The target is a protein from Acetobacter, annotated as containing a cyanophage baseplate Pam3 plug gp18 domain. The sequence used here may be just one domain of it.

Target sequence: MSTSSSSSGGTADLVMIPLASTAAQMLRVTLSGQSIQIAVRQRSTGLYADFWLANTRLLSGVLCQDRTWLVRDEAIGLPGDFTFADTQGTQDPTYDGLGSRYLLLYRAGWT

The site is a patch of beta strands and neighbouring loops, rich in hydrophobic side chains and with some backbone open to hydrogen bonding. Against it sits a helical minibinder of 79 residues.

Starting binder: MTKEERKARIKKIVAKLKELDPEGAERQKKVIKSVLNVQRPGDKAFKKARDKLFEKLENAKSAEEILKYQIEFVMEQNQ

This is the structural model for those sequences.
């Protein structure tokens, strides 16, 4: 029986984080058994995200791009990574399609 | 957007989510609840809609149903 090396960094499961279709929002979500805060704000140059682990800000001002991982570096301290996915094409997310057209996805663990 | 267009759009979104994570009903339900349980305290209309969603989630039989209900809720709140 082969050992699955794909289990490195915890679970590999994806979930969708429910967002409102608004220009600015802050939410708290439990991911990988940890409290994560996420802020998403629309600016003239794009949609930007901030992330906290509990009440500690670990990442701020990340430009949200379609199918592009937002954290990318395990050393930042988040228990996994996030990405947006356009269900209708490949456009970068904007506030008016959050939660339905532009889905925020979380992948637990690091590879 | 017509009802038929909205239904078709939701079906497309659900199909896309199944490609990414075809198993995960319990995880998805927990994520939804963790977000919505603390949102918009004092907003009675939101709380009513949220509790109705939670009731649907308790009765859901598959990850597909949970994702459908979650997406429908978001679309209703965005109107």
């Amino acid at each position: 029986m082969s050992t699955s090396s794909s289990s490195s960094g915890g679970t590999a499961d994806l979930v969708m984080i429910p967002l409102a279709s608004t220009a600015a929002q802050m939410l708290r979500v439990t991911l990988s058994g940890q409290s994560i805060q996420i802020a998403v704000r629309q600016r003239s140059t794009g949609l930007y995200a901030d992330f906290w682990l509990a009440n500690t800000r670990l990442l701020s001002g990340v430009l949200c791009q379609d199918r592009t991982w937002l954290v990318r570096d395990e050393a930042i301290g988040l228990p996994g990574d996030f990405t947006f996915a356009d269900t209708q094409g490949t456009q970068d997310p904007t506030y008016d399609g959050l939660g339905s057209r532009y889905l925020l996805l979380y992948r637990a663990g690091w590879t | 957007m017509t009802k038929e267009e909205r239904k078709a759009r939701i079906k497309k979104i659900v199909a896309k989510l199944k490609e990414l994570d075809p198993e995960g009903a319990e995880r998805q339900k927990k994520v939804i609840k963790s977000v919505l349980n603390v949102q918009r305290p004092g907003d009675k209309a939101f709380k009513k809609a949220r509790d109705k969603l939670f009731e649907k989630l308790e009765n859901a039989k598959s990850a597909e149903e949970i994702l459908k209900y979650q997406i429908e809720f978001v679309m209703e709140q965005n109107q």

At the outset, the binder's helix 2 lies across the target's Val15, Met16, Pro18 and the strand from Leu27 to Leu31. Helix 4 covers target Met16, Pro18, Gly99 and Ser100, while helix 1 reaches target Thr87 and Leu103. Every structure and binding effect here comes from computation, with nothing measured in a lab. All mutations are in the binder, and each design is compared with its parent, the best design up to that point.

Q: How does the design with isoleucine in place of Leu20 bind, compared with the parent?

A: It is predicted to bind about as well. Leu20 sits in a binder loop and only grazes the target's Leu14 and Leu105, and isoleucine makes no lasting contact at all. So light a touch appears to be worth little, and the parent stays.

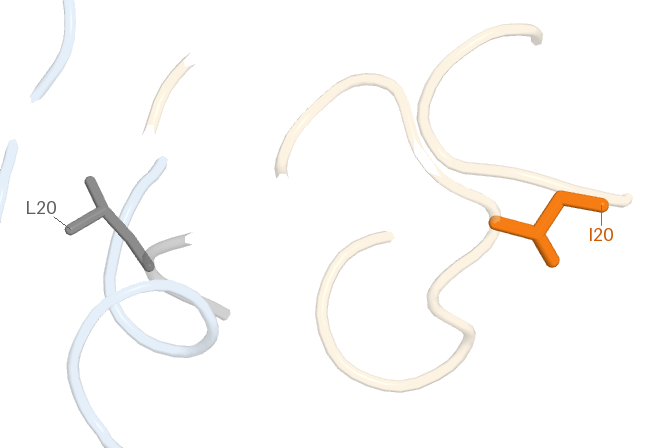
Isoleucine (orange) in place of Leu20 (gray), with the old binder laid onto the new pose; target residues, blue in these close-ups, are too distant to be drawn here. Only one of the repeated predictions is pictured each time, with dashes for its possible hydrogen bonds; the text counts only contacts that most of the models share.

Q: What is the expected outcome of leucine in place of Val31?

A: Binding is likely impaired. In the parent, this helix 2 valine nestles against the target's Val15 and Leu31. Leucine is also hydrophobic but branches farther from the backbone, so its shape may suit the spot less well. The design has no reliable pose to check that against, and it is set aside.

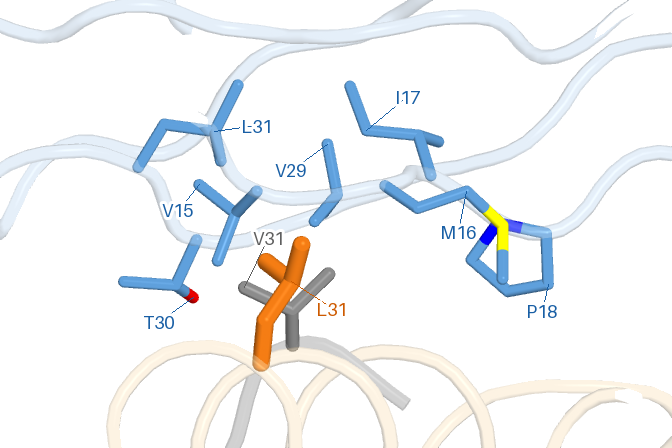
Leucine in place of Val31, among target residues Val15 to Pro18 and Val29 to Leu31.

Q: Does binding drop with alanine in place of Val31?

A: Yes, predicted binding drops, and valine stays. Alanine's lone methyl group probably cannot reach the target's Val15 and Leu31 as valine does, though the new pose is too uncertain to show it.

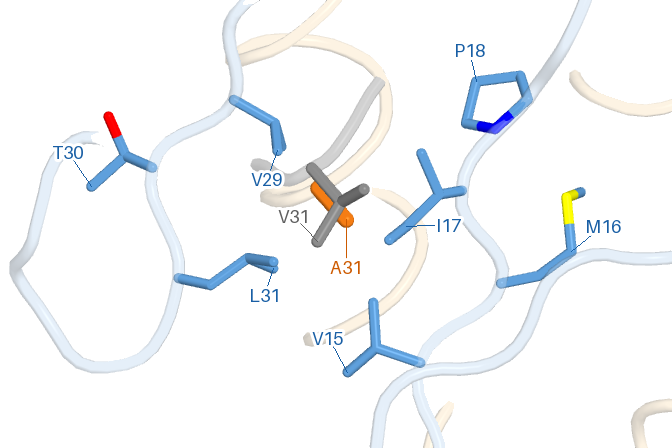
Alanine in place of Val31, with target residues including Val15, Ile17, Val29 and Leu31.

Q: Is the target held more firmly with asparagine in place of Arg27 and isoleucine in place of Gln28?

A: No, far less firmly, according to the prediction. In the parent's helix 2, Arg27 just brushes target Asp13 and Val15, while Gln28 lies against Val15 and Met16 and hydrogen bonds to the Met16 backbone. Isoleucine's side chain cannot make that bond, which is a plausible cause. With no dependable pose and both mutations arriving together, neither can be singled out, and neither is kept.

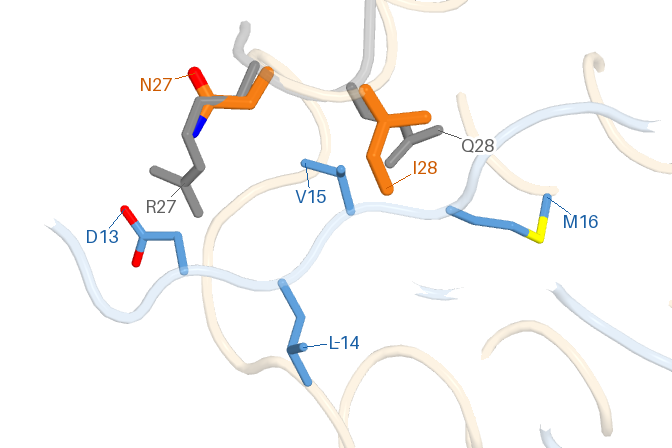
Asparagine in place of Arg27 and isoleucine in place of Gln28, laid onto the parent's pose beside target Asp13 to Met16.

Q: How does tryptophan in place of Val31 affect how favourable binding is?

A: Computed binding is essentially unaffected. The large ring keeps valine's target partners, Val15 and Leu31, adds Met16, Ile17 and Pro18, and hydrogen bonds to the Thr30 backbone. The binder shifts as well. Its Ile32 meets target Pro18, and its Gln39 and Asn78 bond to the target backbone at Arg28 and Leu19, respectively. Meanwhile binder Ser34 loses its bond to target Thr30, and binder Gln70 leaves target Met16 and Pro18. Gains and losses seem to cancel, so valine stays. Evidently size alone does not explain leucine's result.

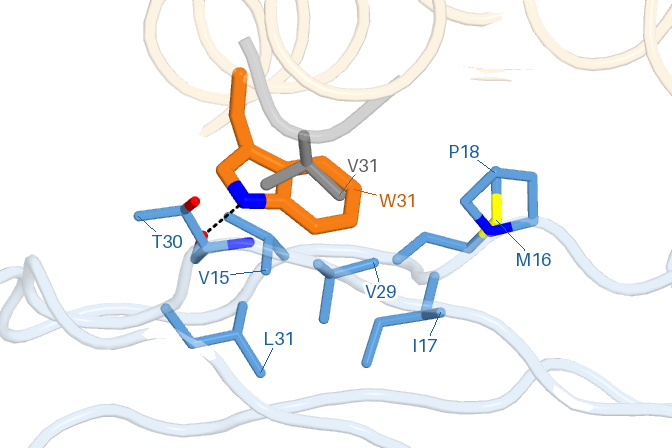
Tryptophan in place of Val31, with target Val15 to Pro18 and Val29 to Leu31.

Q: How does the design with phenylalanine in place of Ser34 compare with the parent?

A: It is predicted to bind far more weakly. Ser34, on helix 2, rests against the target's Thr30 and hydrogen bonds to its backbone. Phenylalanine removes the hydroxyl and puts a bulky ring close to the strand. Either could be the trouble, and no trustworthy pose emerges to tell them apart. Serine remains.

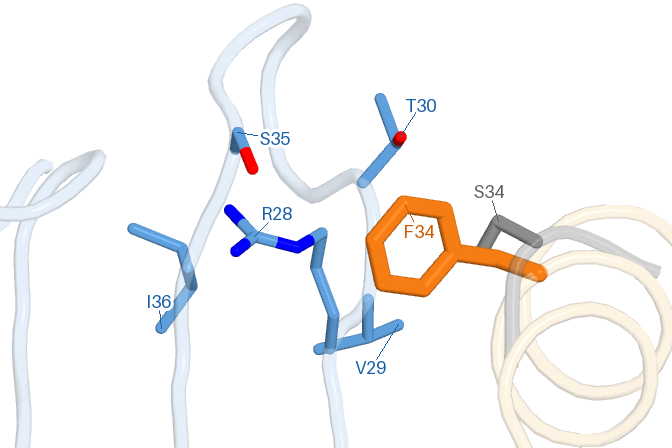
Phenylalanine in place of Ser34, laid onto the parent's pose near target Arg28 to Thr30, Ser35 and Ile36.

Q: What should we expect from aspartate in place of Val74?

A: Binding is likely weakened, so the parent stands. Val74, on helix 4, sits against the target's Gly99. The aspartate design cannot be placed with confidence, but burying a charge in these largely nonpolar surroundings would presumably cost it water without offering a partner in return.

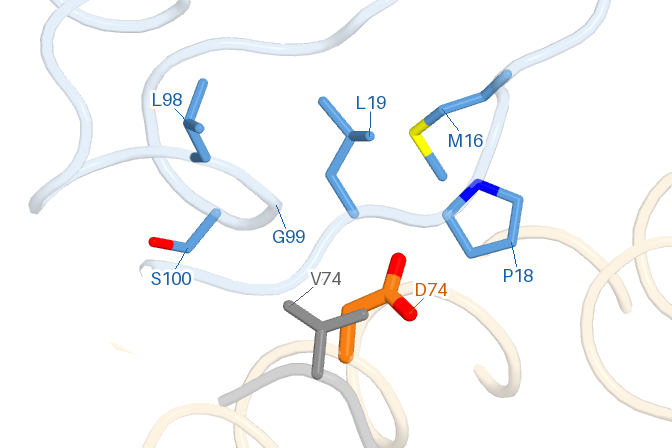
Aspartate in place of Val74, with target Met16, Pro18, Leu19 and Leu98 to Ser100.

Q: Does binding drop with leucine in place of Val74?

A: No, it is predicted to hold steady. Leucine touches target Met16 and Pro18 instead of Gly99. Binder Gln70 gives up those same partners, while binder Ile32 picks up Pro18. This looks like a reshuffle of packing with no net benefit, and it is not carried forward.

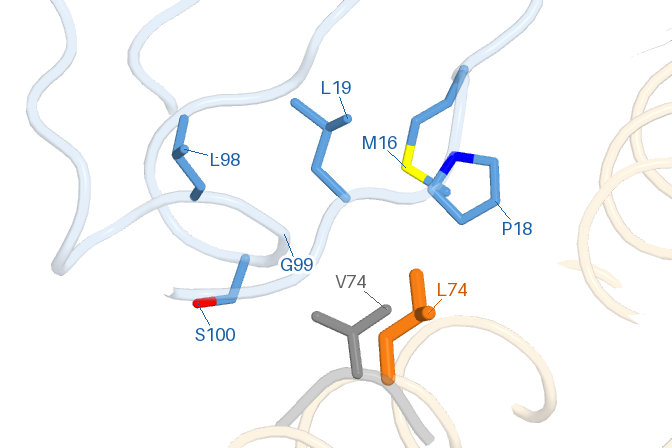
Leucine in place of Val74, with target residues including Met16, Pro18 and Gly99.

Q: Does glycine in place of Glu19 leave the target more firmly bound?

A: Yes, more firmly, as modelled. The contacts do not explain why: neither residue at this loop position keeps in touch with the target, and as the pose shifts, binder Asn78 loses contact with target Ser21. Glycine may let the loop take a more comfortable shape. This design becomes the parent.

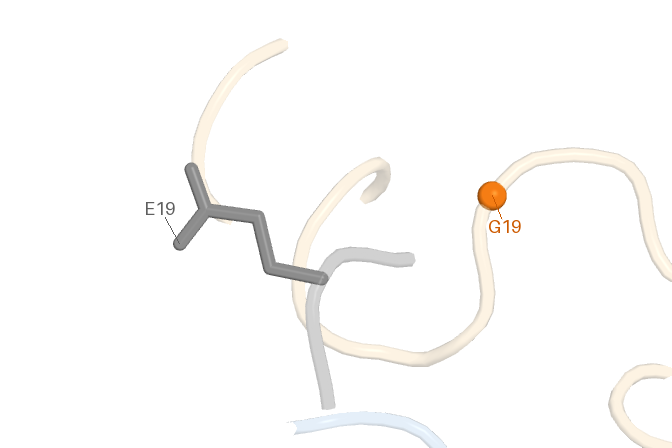
Glycine in place of Glu19, with the old binder laid onto the new pose and no target residue near enough to draw.

Q: What does methionine in place of Gln39 do to the favourability of binding?

A: It goes down sharply in the calculation, and the mutation is not kept. Gln39 lies in the loop after helix 2 and only skims the target's Leu27. So faint a contact does not account for so large a loss, and the new design has no clear pose to inspect.

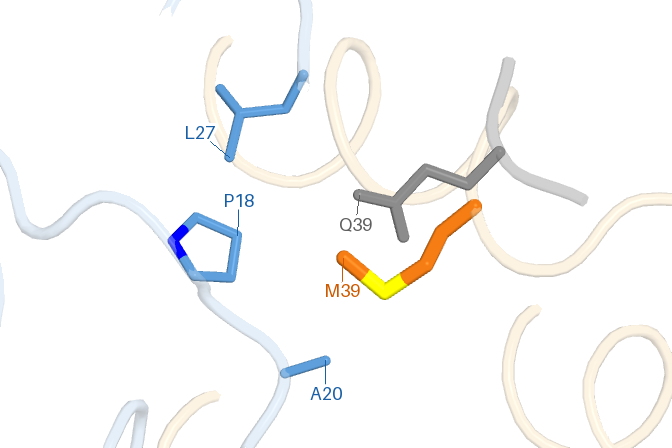
Methionine in place of Gln39, near target Pro18, Ala20 and Leu27.

Q: How does the design with glutamine in place of Val38 bind?

A: It is predicted to bind more tightly than the parent. Val38, at the end of helix 2, has no stable contact with the target. Glutamine lies along the target's Arg28 and hydrogen bonds to its backbone. Its longer reach and amide tip probably suit the open backbone of this strand. This is the new parent, carrying Gly19 and Gln38.

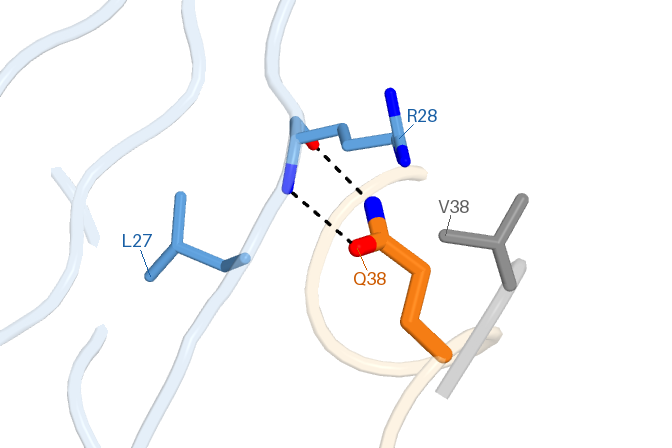
Glutamine in place of Val38, beside target Leu27 and Arg28.

Q: What is the expected outcome of methionine in place of both Gln39 and Val74?

A: Binding is likely improved. In this parent Gln39 only grazes the target's Pro18, Leu19 and Ala20, whereas Met39 settles onto them, a sensible match for a nonpolar loop. Met74 keeps valine's contact with target Gly99 but not with Ser100. The pose shifts, bringing binder Arg9 to target Gln88 and binder Ile13 to target Thr87, and letting binder Gln70 hydrogen bond to the target's Met16 backbone. The binder's Ile10, Ile32 and Ile71 part from target Arg67, Pro18 and Ser100, respectively.

Met39 alone fares badly in the earlier parent, so its effect may depend on Gln38, Met74 or both. Neither methionine can take the credit separately, and the pair goes into the new parent.

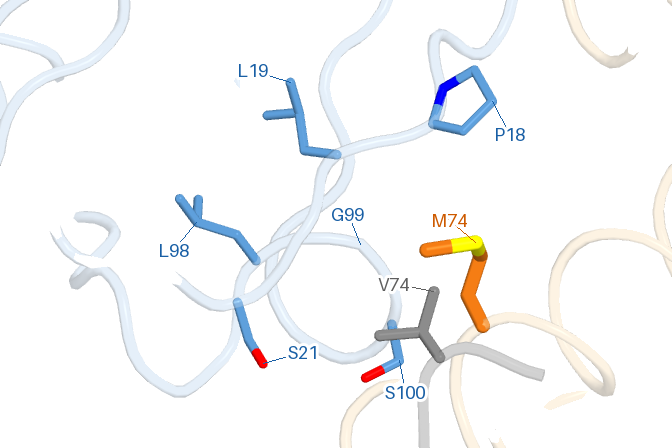
Methionine in place of Val74, with target Pro18, Leu19, Ser21 and Leu98 to Ser100.

Q: Does binding drop with valine in place of both Leu17 and Ile66?

A: No, computed binding stays level. On helix 1, Val17 keeps leucine's contact with target Leu105 and adds Leu14. Position 66, on helix 4, has no regular target partner either way. Binder Met39 slips off target Pro18, perhaps offsetting any gain, and the parent is unchanged.

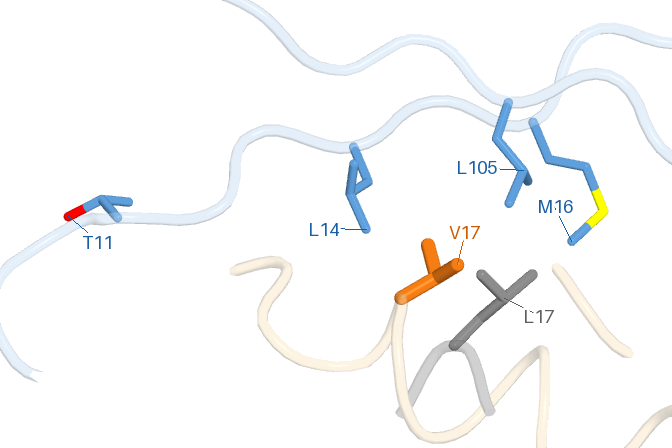
Valine in place of Leu17, with target Thr11, Leu14, Met16 and Leu105.

Q: Is the target held more firmly with proline in place of Lys44?

A: No, about as firmly, by prediction. Neither residue at this helix 3 position engages the target in a lasting way. Proline often disrupts helices, but it seems tolerated here. Lysine stays.

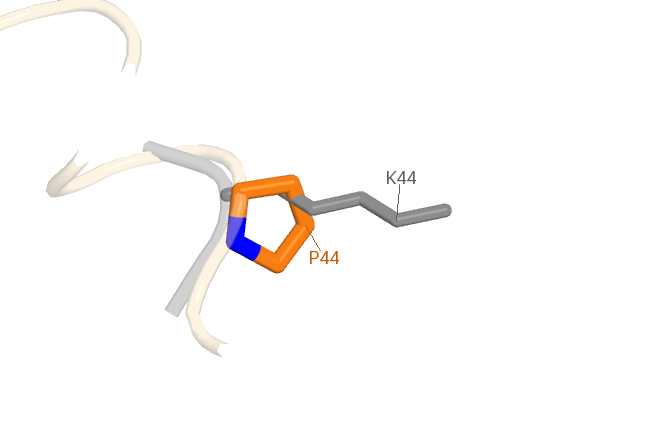
Proline in place of Lys44, with no target residue close enough to show.

Q: How is the favourability of binding affected by tryptophan in place of Gln28?

A: It is predicted to fall steeply. Locally little seems amiss, since tryptophan retains both the packing against target Met16 and the hydrogen bond to its backbone, and also touches Val15. On helix 4, however, binder Gln70 loses its own bond to Met16, binder Ile71 loses contact with that residue, and binder Met75 leaves target Ser100. The bulky ring may be crowding helix 4 out of position. Glutamine remains.

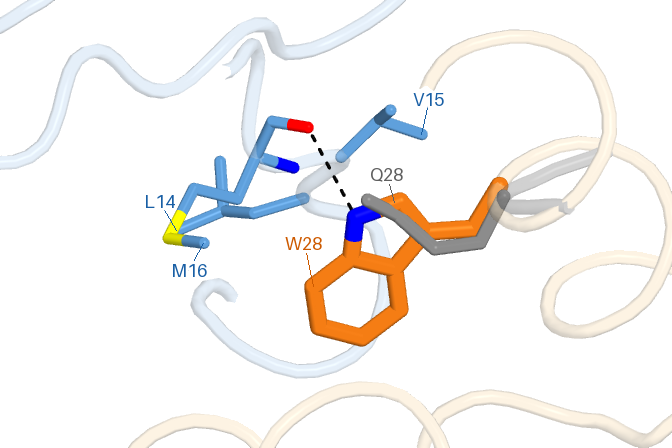
Tryptophan in place of Gln28, beside target Leu14, Val15 and Met16.

Q: How does the design with tryptophan in place of Arg27 compare with the parent?

A: It is expected to bind more weakly. Arg27 now leans on the target's Val15, and tryptophan spreads further, over Asp13, Leu14, Val15 and Tyr106. But binder Val31 loses touch with target Val29, and a positive charge near the acidic Asp13 disappears. These costs may outweigh the wider footprint, and arginine stays.

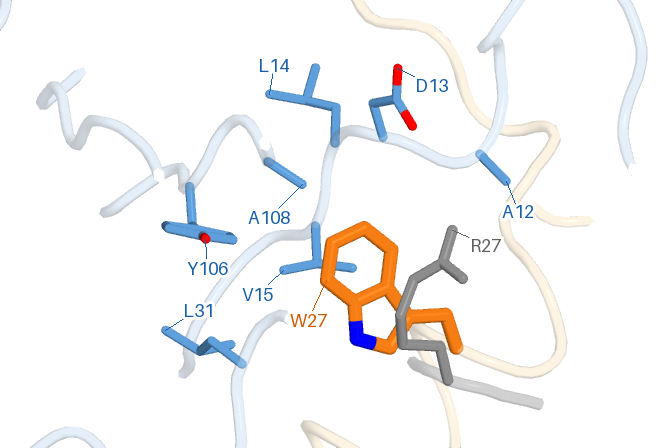
Tryptophan in place of Arg27, with target residues including Asp13, Leu14, Val15 and Tyr106.

The best design overall has glycine in place of Glu19, glutamine in place of Val38, and methionine in place of both Gln39 and Val74. It is predicted to bind far better than the starting binder, and its interface is modelled with confidence.

Final binder: MTKEERKARIKKIVAKLKGLDPEGAERQKKVIKSVLNQMRPGDKAFKKARDKLFEKLENAKSAEEILKYQIEFMMEQNQ

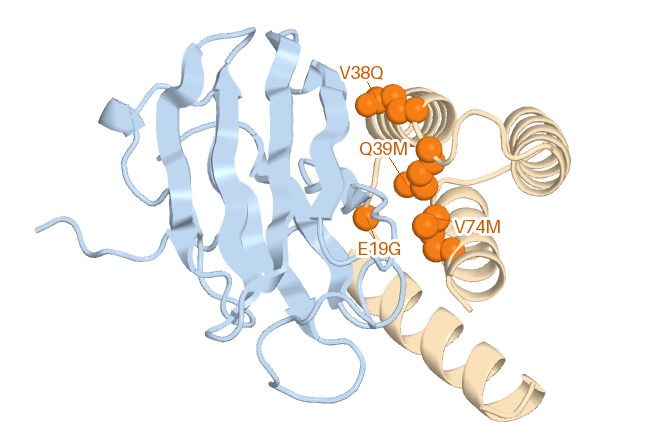
The whole final complex, with the target in pale blue, the binder in pale orange and the side chains that differ from the start as orange spheres.

So what does this target want? The predictions favour hydrophobic packing, edged by polar side chains that reach the target's backbone. On helix 2, Val31, Val35 and Leu36 cover the target surface formed by Val15, Ile17, Pro18, Leu27 and Val29. On helix 4, Leu67 and Ile71 meet target Met16, while Met74 and Met75 rest on target Gly99 and Ser100. Helix 1 adds Ile13 and Leu17 against target Leu103 and Leu105. Amides supply the backbone hydrogen bonds: binder Gln28 and Gln70 to target Met16, binder Gln38 to target Arg28, and binder Asn78 to target Leu98.

In the binder, the predictions also favour glycine at 19, arginine at 27, a small polar serine at 34 and a nonpolar side chain at 74, with methionine at 39 supported only alongside Gln38 and Met74. Position 31 accepts valine or, with a shifted pose, tryptophan. The things to avoid are leucine or alanine at 31, phenylalanine at 34, aspartate at 74, and the pairing of asparagine at 27 with isoleucine at 28. The same goes for tryptophan at 27 or 28, where extra local contact comes with losses elsewhere in the interface and weaker predicted binding.